Fitting a nanobody to a mixed surface on an MmcQ/YjbR protein

How does a binder cover a surface where aromatic rings sit among charged side chains? The rings invite nonpolar contact, while the charges need either a partner or access to water. That is the problem posed by this site on an MmcQ/YjbR family DNA-binding protein from Rhizobiaceae. Structures and effects on binding are all computed here, from a model's assessment of the interface, and none is measured.

The target: MTHDEFAALALSLPGAVESAHFGTRDFRAPRIFATLPAPNRAALNFLPDQQALMGEVYGALFAAIPNKWGTRGWTHLHLKDCPHDVAESALTMAWKNVQPR

The starting nanobody: EVQLQASGGGLVQPGGSLRLSCAASGITFTFFAVSWYRQAPGKQREVVATIWDDGGTDYQDSVEGRFTISRDMAKNTVYLQMNSLKPEDTAVYFCNAESLYSPEMDYWGQGTQVTVSS

Predicted complex (target, then binder):
Amino acid sequence: MTHDEFAALALSLPGAVESAHFGTRDFRAPRIFATLPAPNRAALNFLPDQQALMGEVYGALFAAIPNKWGTRGWTHLHLKDCPHDVAESALTMAWKNVQPR
Amino acid sequence: EVQLQASGGGLVQPGGSLRLSCAASGITFTFFAVSWYRQAPGKQREVVATIWDDGGTDYQDSVEGRFTISRDMAKNTVYLQMNSLKPEDTAVYFCNAESLYSPEMDYWGQGTQVTVSS
């Protein structure tokens, strides 16, 4: 999956807007829910339980970010050969976490 | 160039108070989670308090209720107010900033010594 394909999925979600900081594309609705920090890697604003579930279900496709953001639930997604439905589900999950009540 | 400047350490008696400051240049803290860490002699560095980009805070259990992390966005500075200081709080204190938008971006300040002794 390319960055542009990932971005199209992210921007399809209600209220999603794209920005960039430090040369990194990011998506918010209204709070940040995803970033594109590297050519084959996205990052997603998961809760810790969601991080554990997606790692269990999809294996090495998902991995906790190796820092305090990862401890809070932020999770890398490996984009090479990532199915569109997996990315869409992950983006929807992250997007829901940043919605107002 | 990103720089974090930690200051405000010193020698204080048990029960005393200190306020540490971490001033940033080259970044704004609005895009970062900022933490205070400490390292006592012979011990590993440990996280003491974190202020997140959304203003949420987390504390190590041993300092909760005594220490307060806060930020002043106009001064681009994060503070650690340390009250009811104990000898076990003696350590070098470091500030750290990790980016929200690029979590691999990770910056450290120089340490400031806090000594609590009667």
């Amino acid at each position: 999956m390319t960055h542009d394909e990932f971005a199209a999925l992210a921007l399809s979600l209600p209220g999603a807007v794209e920005s960039a900081h430090f040369g990194t594309r990011d998506f918010r609705a209204p709070r940040i829910f995803a970033t594109l920090p590297a050519p084959n890697r996205a990052a997603l604003n998961f809760l810790p339980d969601q991080q554990a579930l997606m790692g269990e279900v999809y294996g090495a496709l998902f991995a906790a970010i190796p820092n305090k953001w990862g401890t809070r639930g932020w999770t890398h997604l490996h984009l090479k050969d990532c199915p569109h439905d997996v990315a869409e589900s992950a983006l929807t999950m992250a997007w829901k976490n940043v919605q107002p009540r | 160039e990103v720089q974090l400047q930690a200051s405000g350490g010193g020698l204080v008696q048990p029960g005393g108070s200190l306020r540490l400051s971490c001033a940033a240049s080259g970044i704004t803290f609005t895009f970062f989670a900022v933490s205070w860490y400490r390292q006592a002699p012979g011990k590993q560095r440990e996280v003491v308090a974190t202020i997140w980009d959304d203003g949420g805070t987390d504390y190590q259990d041993s300092v909760e209720g005594r220490f307060t992390i806060s930020r002043d966005m106009a001064k681009n500075t994060v503070y650690l107010q340390m009250n009811s200081l104990k000898p076990e709080d003696t350590a070098v204190y470091f500030c750290n900033a990790e980016s929200l938008y690029s979590p691999e971006m990770d910056y450290w300040g120089q340490g400031t010594q806090v000594t609590v002794s009667s």

Numbering runs sequentially along each chain, without an antibody scheme. The target offers helical Lys68, Trp69 and Arg72, strand residues including His21, Thr24 and Asp26, and loop residues such as Phe22 and Trp74. Each step makes replacements in the parent, the best nanobody so far, and is compared with it.

What does tyrosine in place of Gly56 do? This CDR2 glycine has no consistent contact with the target.

Result: Predicted binding is essentially unchanged, and the parent stays. The ring lies against the target's Arg72, a contact that apparently adds little.

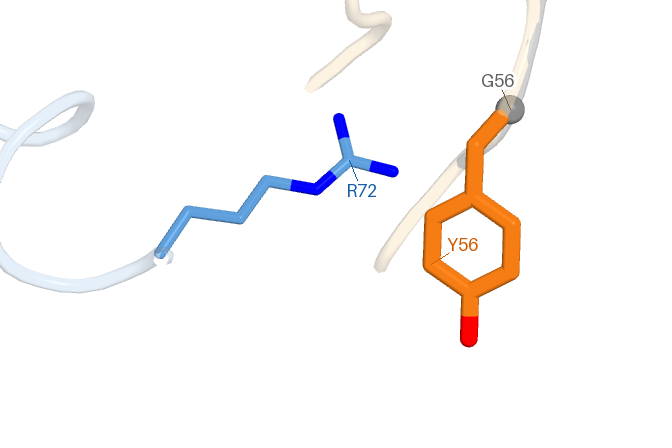
Tyrosine in place of Gly56 near the target's Arg72, with the old side chain gray, the new one orange and target residues blue. Throughout, dashed lines are the polar contacts of just the one model drawn; some don't hold up in repeat predictions, and the text doesn't count them.

What about tyrosine in place of Glu98, with asparagine in place of Tyr101? In CDR3, Glu98 forms a salt bridge with the target's Lys68 and hydrogen bonds with Asn67 and Trp69. Tyr101 rests against the target's His21, Asp26 and Ile32.

Result: The pair scores far below the parent and is dropped. The model cannot place this nanobody reliably, so neither replacement can be singled out.

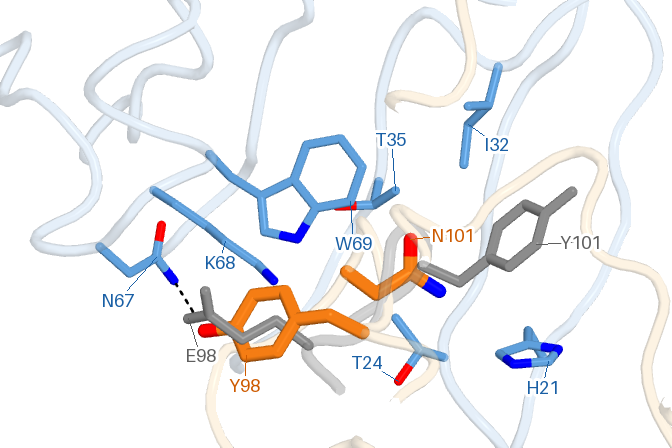
Tyrosine at 98 and asparagine at 101, with target residues including His21, Asn67 and Lys68.

How does the nanobody fare with tyrosine in place of Phe31 and leucine in place of Pro103? Phe31, in CDR1, meets the target's His21 and Phe22, while Pro103, in CDR3, grazes Asn67.

Result: The calculation strongly favors the pair, which becomes the parent. Tyr31 contacts the target's His21 and Ile32 and hydrogen bonds to Arg28, and Leu103 reaches Pro66. Either the hydroxyl or the added nonpolar contact could be responsible.

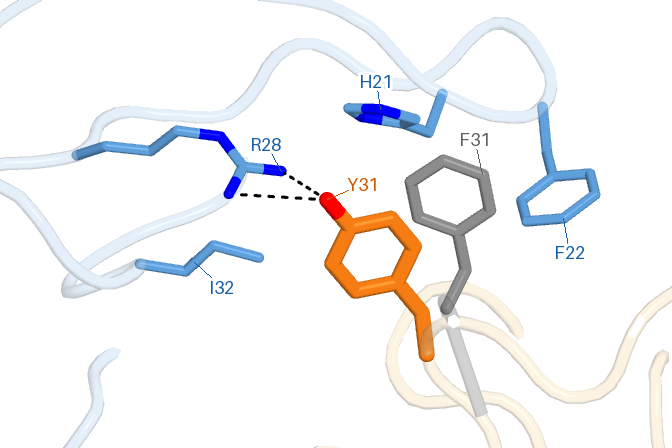
Tyrosine in place of Phe31, with the target's His21, Phe22, Arg28 and Ile32.

What happens with leucine in place of both Asp53 and Glu98? Asp53, in CDR2, touches the target's Trp69, and Glu98 pairs with Lys68.

Result: Predicted binding holds about level, and the parent is kept. Both leucines contact Trp69, and Leu98 keeps the backbone hydrogen bond to it while lying along Asn67 and Lys68. Nonpolar contact may make up for the lost salt bridge.

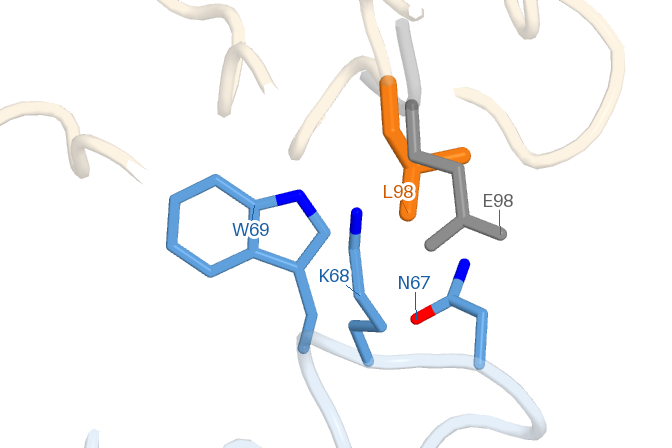
Leucine in place of Glu98, with the target's Asn67, Lys68 and Trp69.

What follows from glutamate in place of Met105? This CDR3 methionine leans on the target's Phe22.

Result: The replacement is predicted to weaken binding greatly and is discarded. Glu105 finds no lasting contact, and the nanobody's Glu98 loses its salt bridge, although Asp53 gains one with the target's Arg72. A carboxylate is probably a poor neighbor for the phenyl ring.

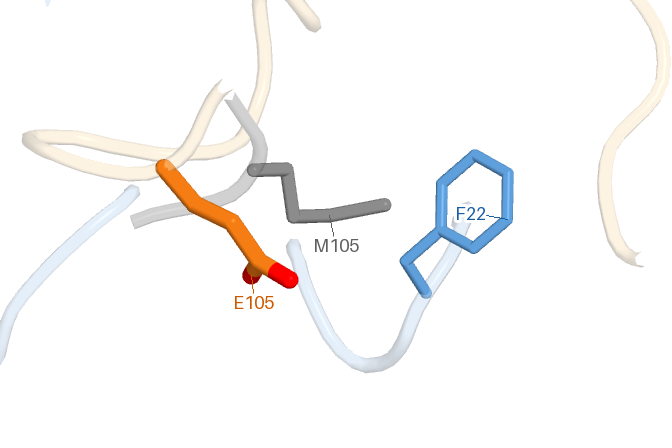
Glutamate in place of Met105, with the target's Phe22.

Does isoleucine in place of Leu103 matter? The leucine sits against the target's Pro66.

Result: The two score about alike, so leucine stays. Isoleucine also reaches Pro66, suggesting that the position of the branch matters little.

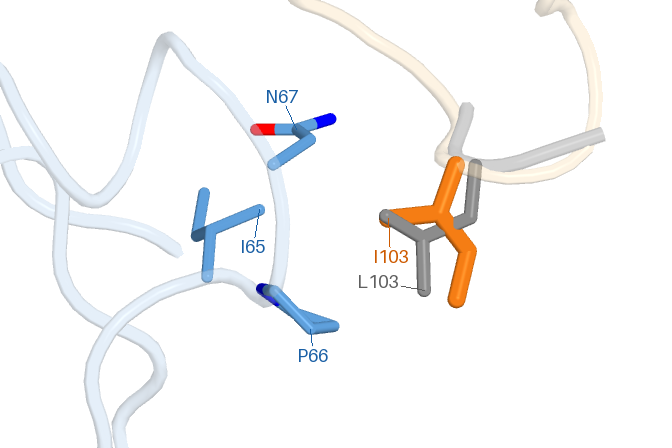
Isoleucine in place of Leu103, with the target's Ile65, Pro66 and Asn67.

What comes of methionine in place of Tyr101? The tyrosine now hydrogen bonds to the target's His21 and Asp26 and touches Phe22, Thr24 and Thr35.

Result: Predicted binding is improved, and Met101 is carried forward. It contacts His21, Thr24, Asp26 and Thr35, giving up tyrosine's hydrogen bonds but gaining a backbone one with Thr24. A flexible chain may settle onto these strands more easily than a rigid ring.

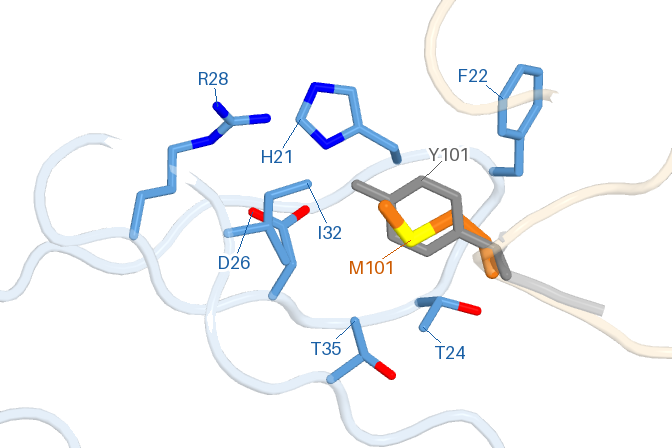
Methionine in place of Tyr101, with target residues including His21, Thr24, Asp26 and Thr35.

And arginine in place of Ser99? This CDR3 serine only brushes the target's Asn67 and Trp69.

Result: The design scores far below the parent and is set aside. Arg99 reaches Phe22 and makes a backbone hydrogen bond with Trp69, but the nanobody's Tyr37 and Glu98 lose polar links to the target's Lys68. The long, positive side chain may unsettle the arrangement around that lysine.

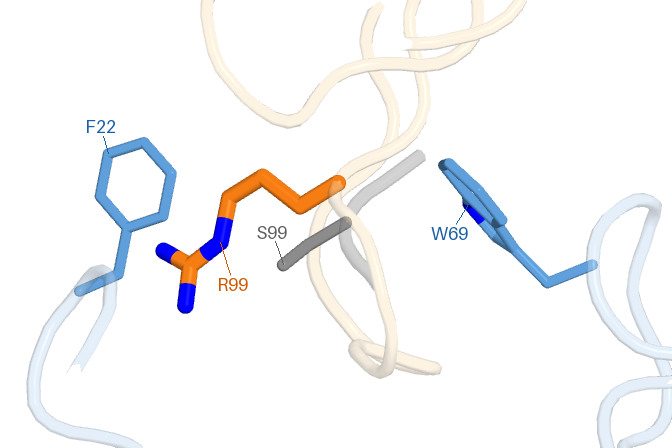
Arginine in place of Ser99, with the target's Phe22 and Trp69.

What is the effect of arginine in place of Leu100? This CDR3 leucine nestles among the target's Ile32, Trp69 and Trp74.

Result: Predicted binding is sharply reduced, so the parent stands. Arginine still meets both tryptophans but loses Ile32. Burying a charge in this hydrophobic patch is the likely cost.

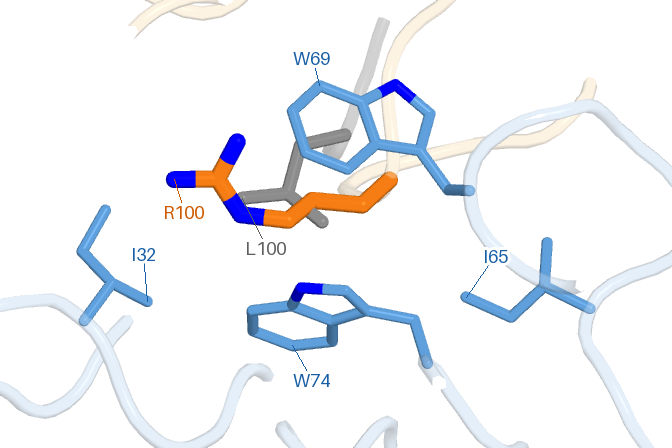
Arginine in place of Leu100, with the target's Ile32, Ile65, Trp69 and Trp74.

How does phenylalanine in place of Trp52 compare? The CDR2 tryptophan spans the target's Lys68, Trp69 and Arg72.

Result: Phenylalanine scores above the parent and is adopted. It touches the same residues, and the nanobody's Thr50 now reaches Lys68, while Asn96 and Glu98 lose some contact there. The smaller ring may fit the helix better, though the contacts do not settle this.

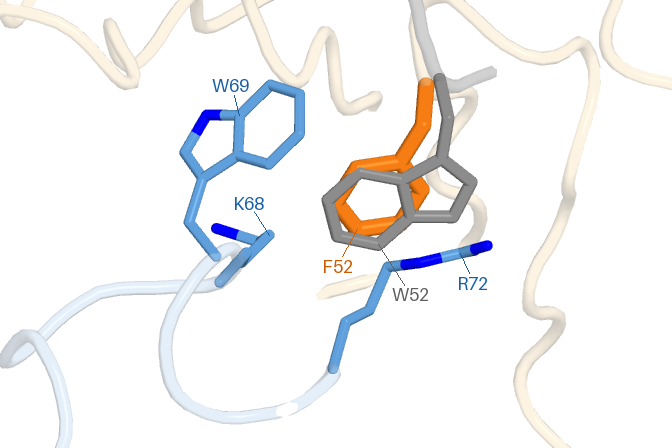
Phenylalanine in place of Trp52, with the target's Lys68, Trp69 and Arg72.

What do tryptophan in place of Tyr31 and glutamate in place of Leu103 do together? Tyr31 touches the target's His21 and Ile32, and Leu103 touches Pro66 and His76.

Result: The calculation strongly disfavors the pair, and neither is kept. Trp31 retains its neighbors and hydrogen bonds to His21, while Glu103 trades its nonpolar contacts for a salt bridge with the target's Arg41. The new bonds may not repay that loss or the larger ring's bulk.

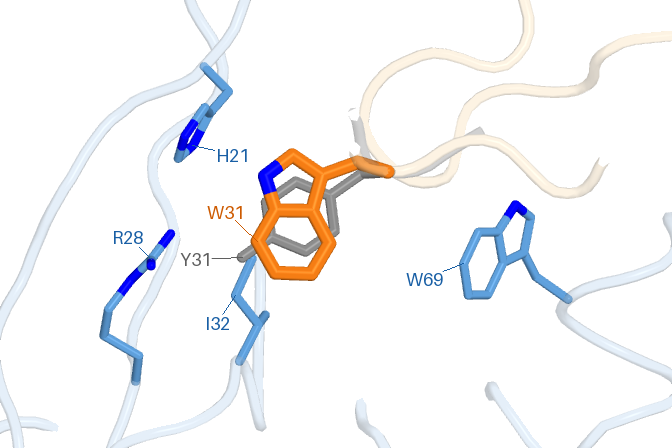
Tryptophan in place of Tyr31, with the target's His21, Arg28, Ile32 and Trp69.

What about serine in place of Gly56 and glycine in place of Leu100? Gly56 just skims the target's Arg72, and Leu100 lies against Trp69 and Trp74.

Result: The pair is predicted to weaken binding greatly and is dropped. Ser56 hydrogen bonds to Arg72, but the nanobody's Asp54 loses its salt bridge there. Gly100 makes only faint contacts, and Met101 leaves the target's Thr24. Emptying the tryptophan patch is a plausible cause, though serine may contribute.

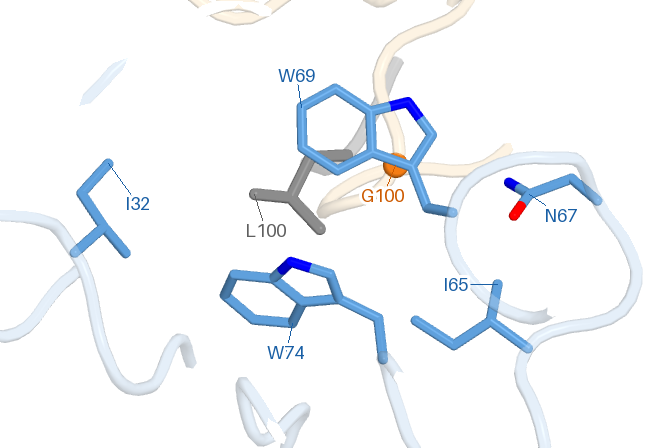
Glycine in place of Leu100, with target residues including Trp69 and Trp74.

What does phenylalanine in place of Glu98 change? The glutamate holds the target's Lys68 by a salt bridge and a hydrogen bond to its backbone.

Result: Predicted binding falls steeply, and glutamate stays. Phe98 touches Asn67 and keeps the backbone bond to Trp69, but loses both links to Lys68. Since leucine was tolerated in an earlier pair, the ring's shape may matter as well as the missing charge.

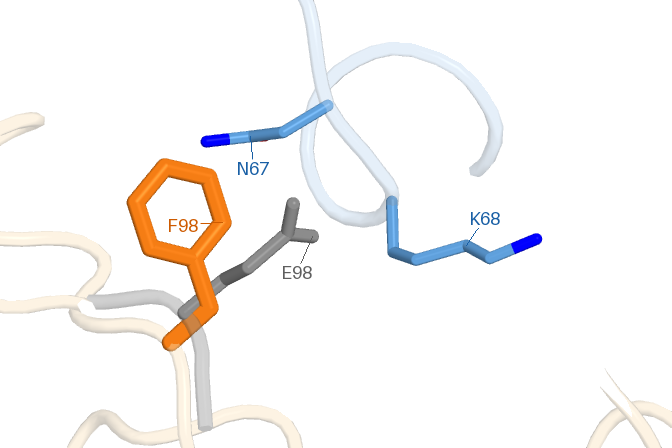
Phenylalanine in place of Glu98, with the target's Asn67 and Lys68.

How do leucine in place of Tyr31 and phenylalanine in place of Met101 fare? Tyr31 meets the target's His21 and Ile32, and Met101 lies across His21, Thr24, Asp26 and Thr35.

Result: This design scores far below the parent, which is retained. Both keep their neighbors, and Phe101 adds Ile32 but lacks the backbone bond to Thr24. That loss fits a preference for methionine, although Leu31 could share the blame.

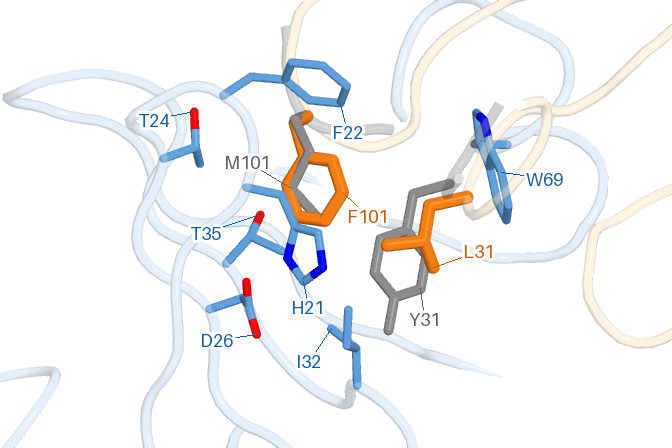
Leucine at 31 and phenylalanine at 101, with target residues including His21, Thr24 and Ile32.

What happens with valine in place of Tyr31? The tyrosine bridges the target's His21 and Ile32.

Result: Valine is disfavored by the calculation and is not kept. It touches only His21, so it is probably too short to span both.

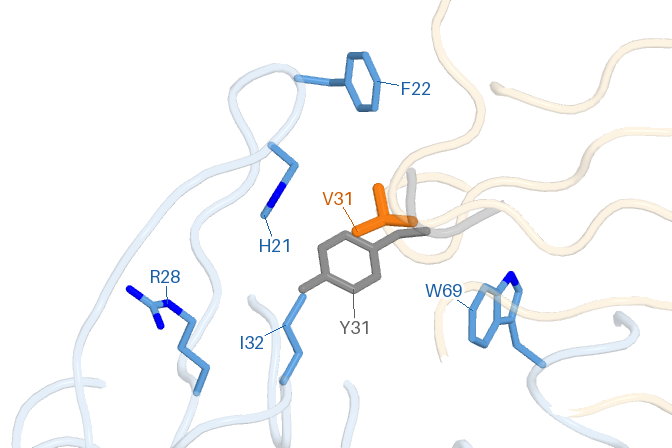
Valine in place of Tyr31, with target residues including His21 and Ile32.

What does methionine in place of Ala33 bring? This CDR1 alanine sits against the target's Trp69.

Result: Predicted binding is greatly reduced, and alanine stays. Met33 reaches Lys68 and Trp69, but the nanobody's Phe52 loses both, suggesting that the longer chain crowds it out.

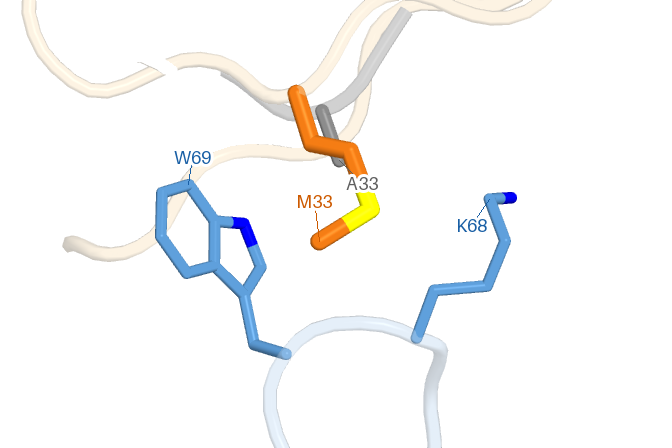
Methionine in place of Ala33, with the target's Lys68 and Trp69.

The best design carries Tyr31, Phe52, Met101 and Leu103. It scores far above the start, with a confidently modelled interface.

Its sequence: EVQLQASGGGLVQPGGSLRLSCAASGITFTYFAVSWYRQAPGKQREVVATIFDDGGTDYQDSVEGRFTISRDMAKNTVYLQMNSLKPEDTAVYFCNAESLMSLEMDYWGQGTQVTVSS

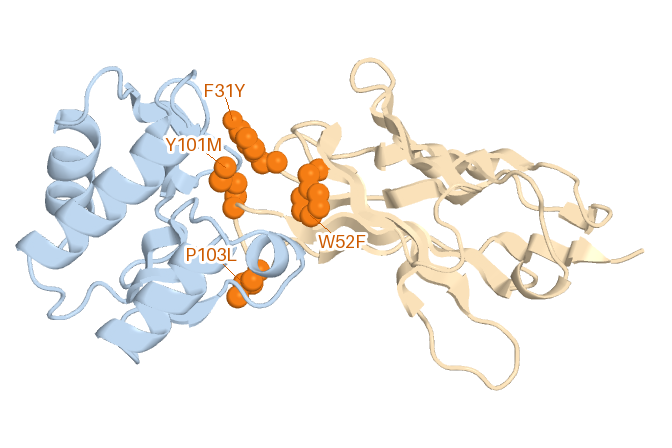
The final complex, with the target pale blue, the nanobody pale orange and the side chains that differ from the start as orange spheres.

The predictions favor well-fitted nonpolar side chains against this target's rings. On the nanobody, that means leucine at 100 for the target's Trp69 and Trp74, methionine at 105 for Phe22, and leucine or isoleucine at 103 for Pro66. They prefer methionine to tyrosine at 101 along the strands, and tyrosine to valine at 31 across His21 and Ile32. Against the helix, they favor phenylalanine at 52 with a small alanine at 33. Glu98 and Asp54 supply partners for the target's Lys68 and Arg72, although the Lys68 salt bridge may be replaceable.

The calculations argue against arginine at 99 or 100, glutamate at 105, an aromatic ring at 98 and extra bulk at 33. A new contact is worth little here if it displaces those already in place.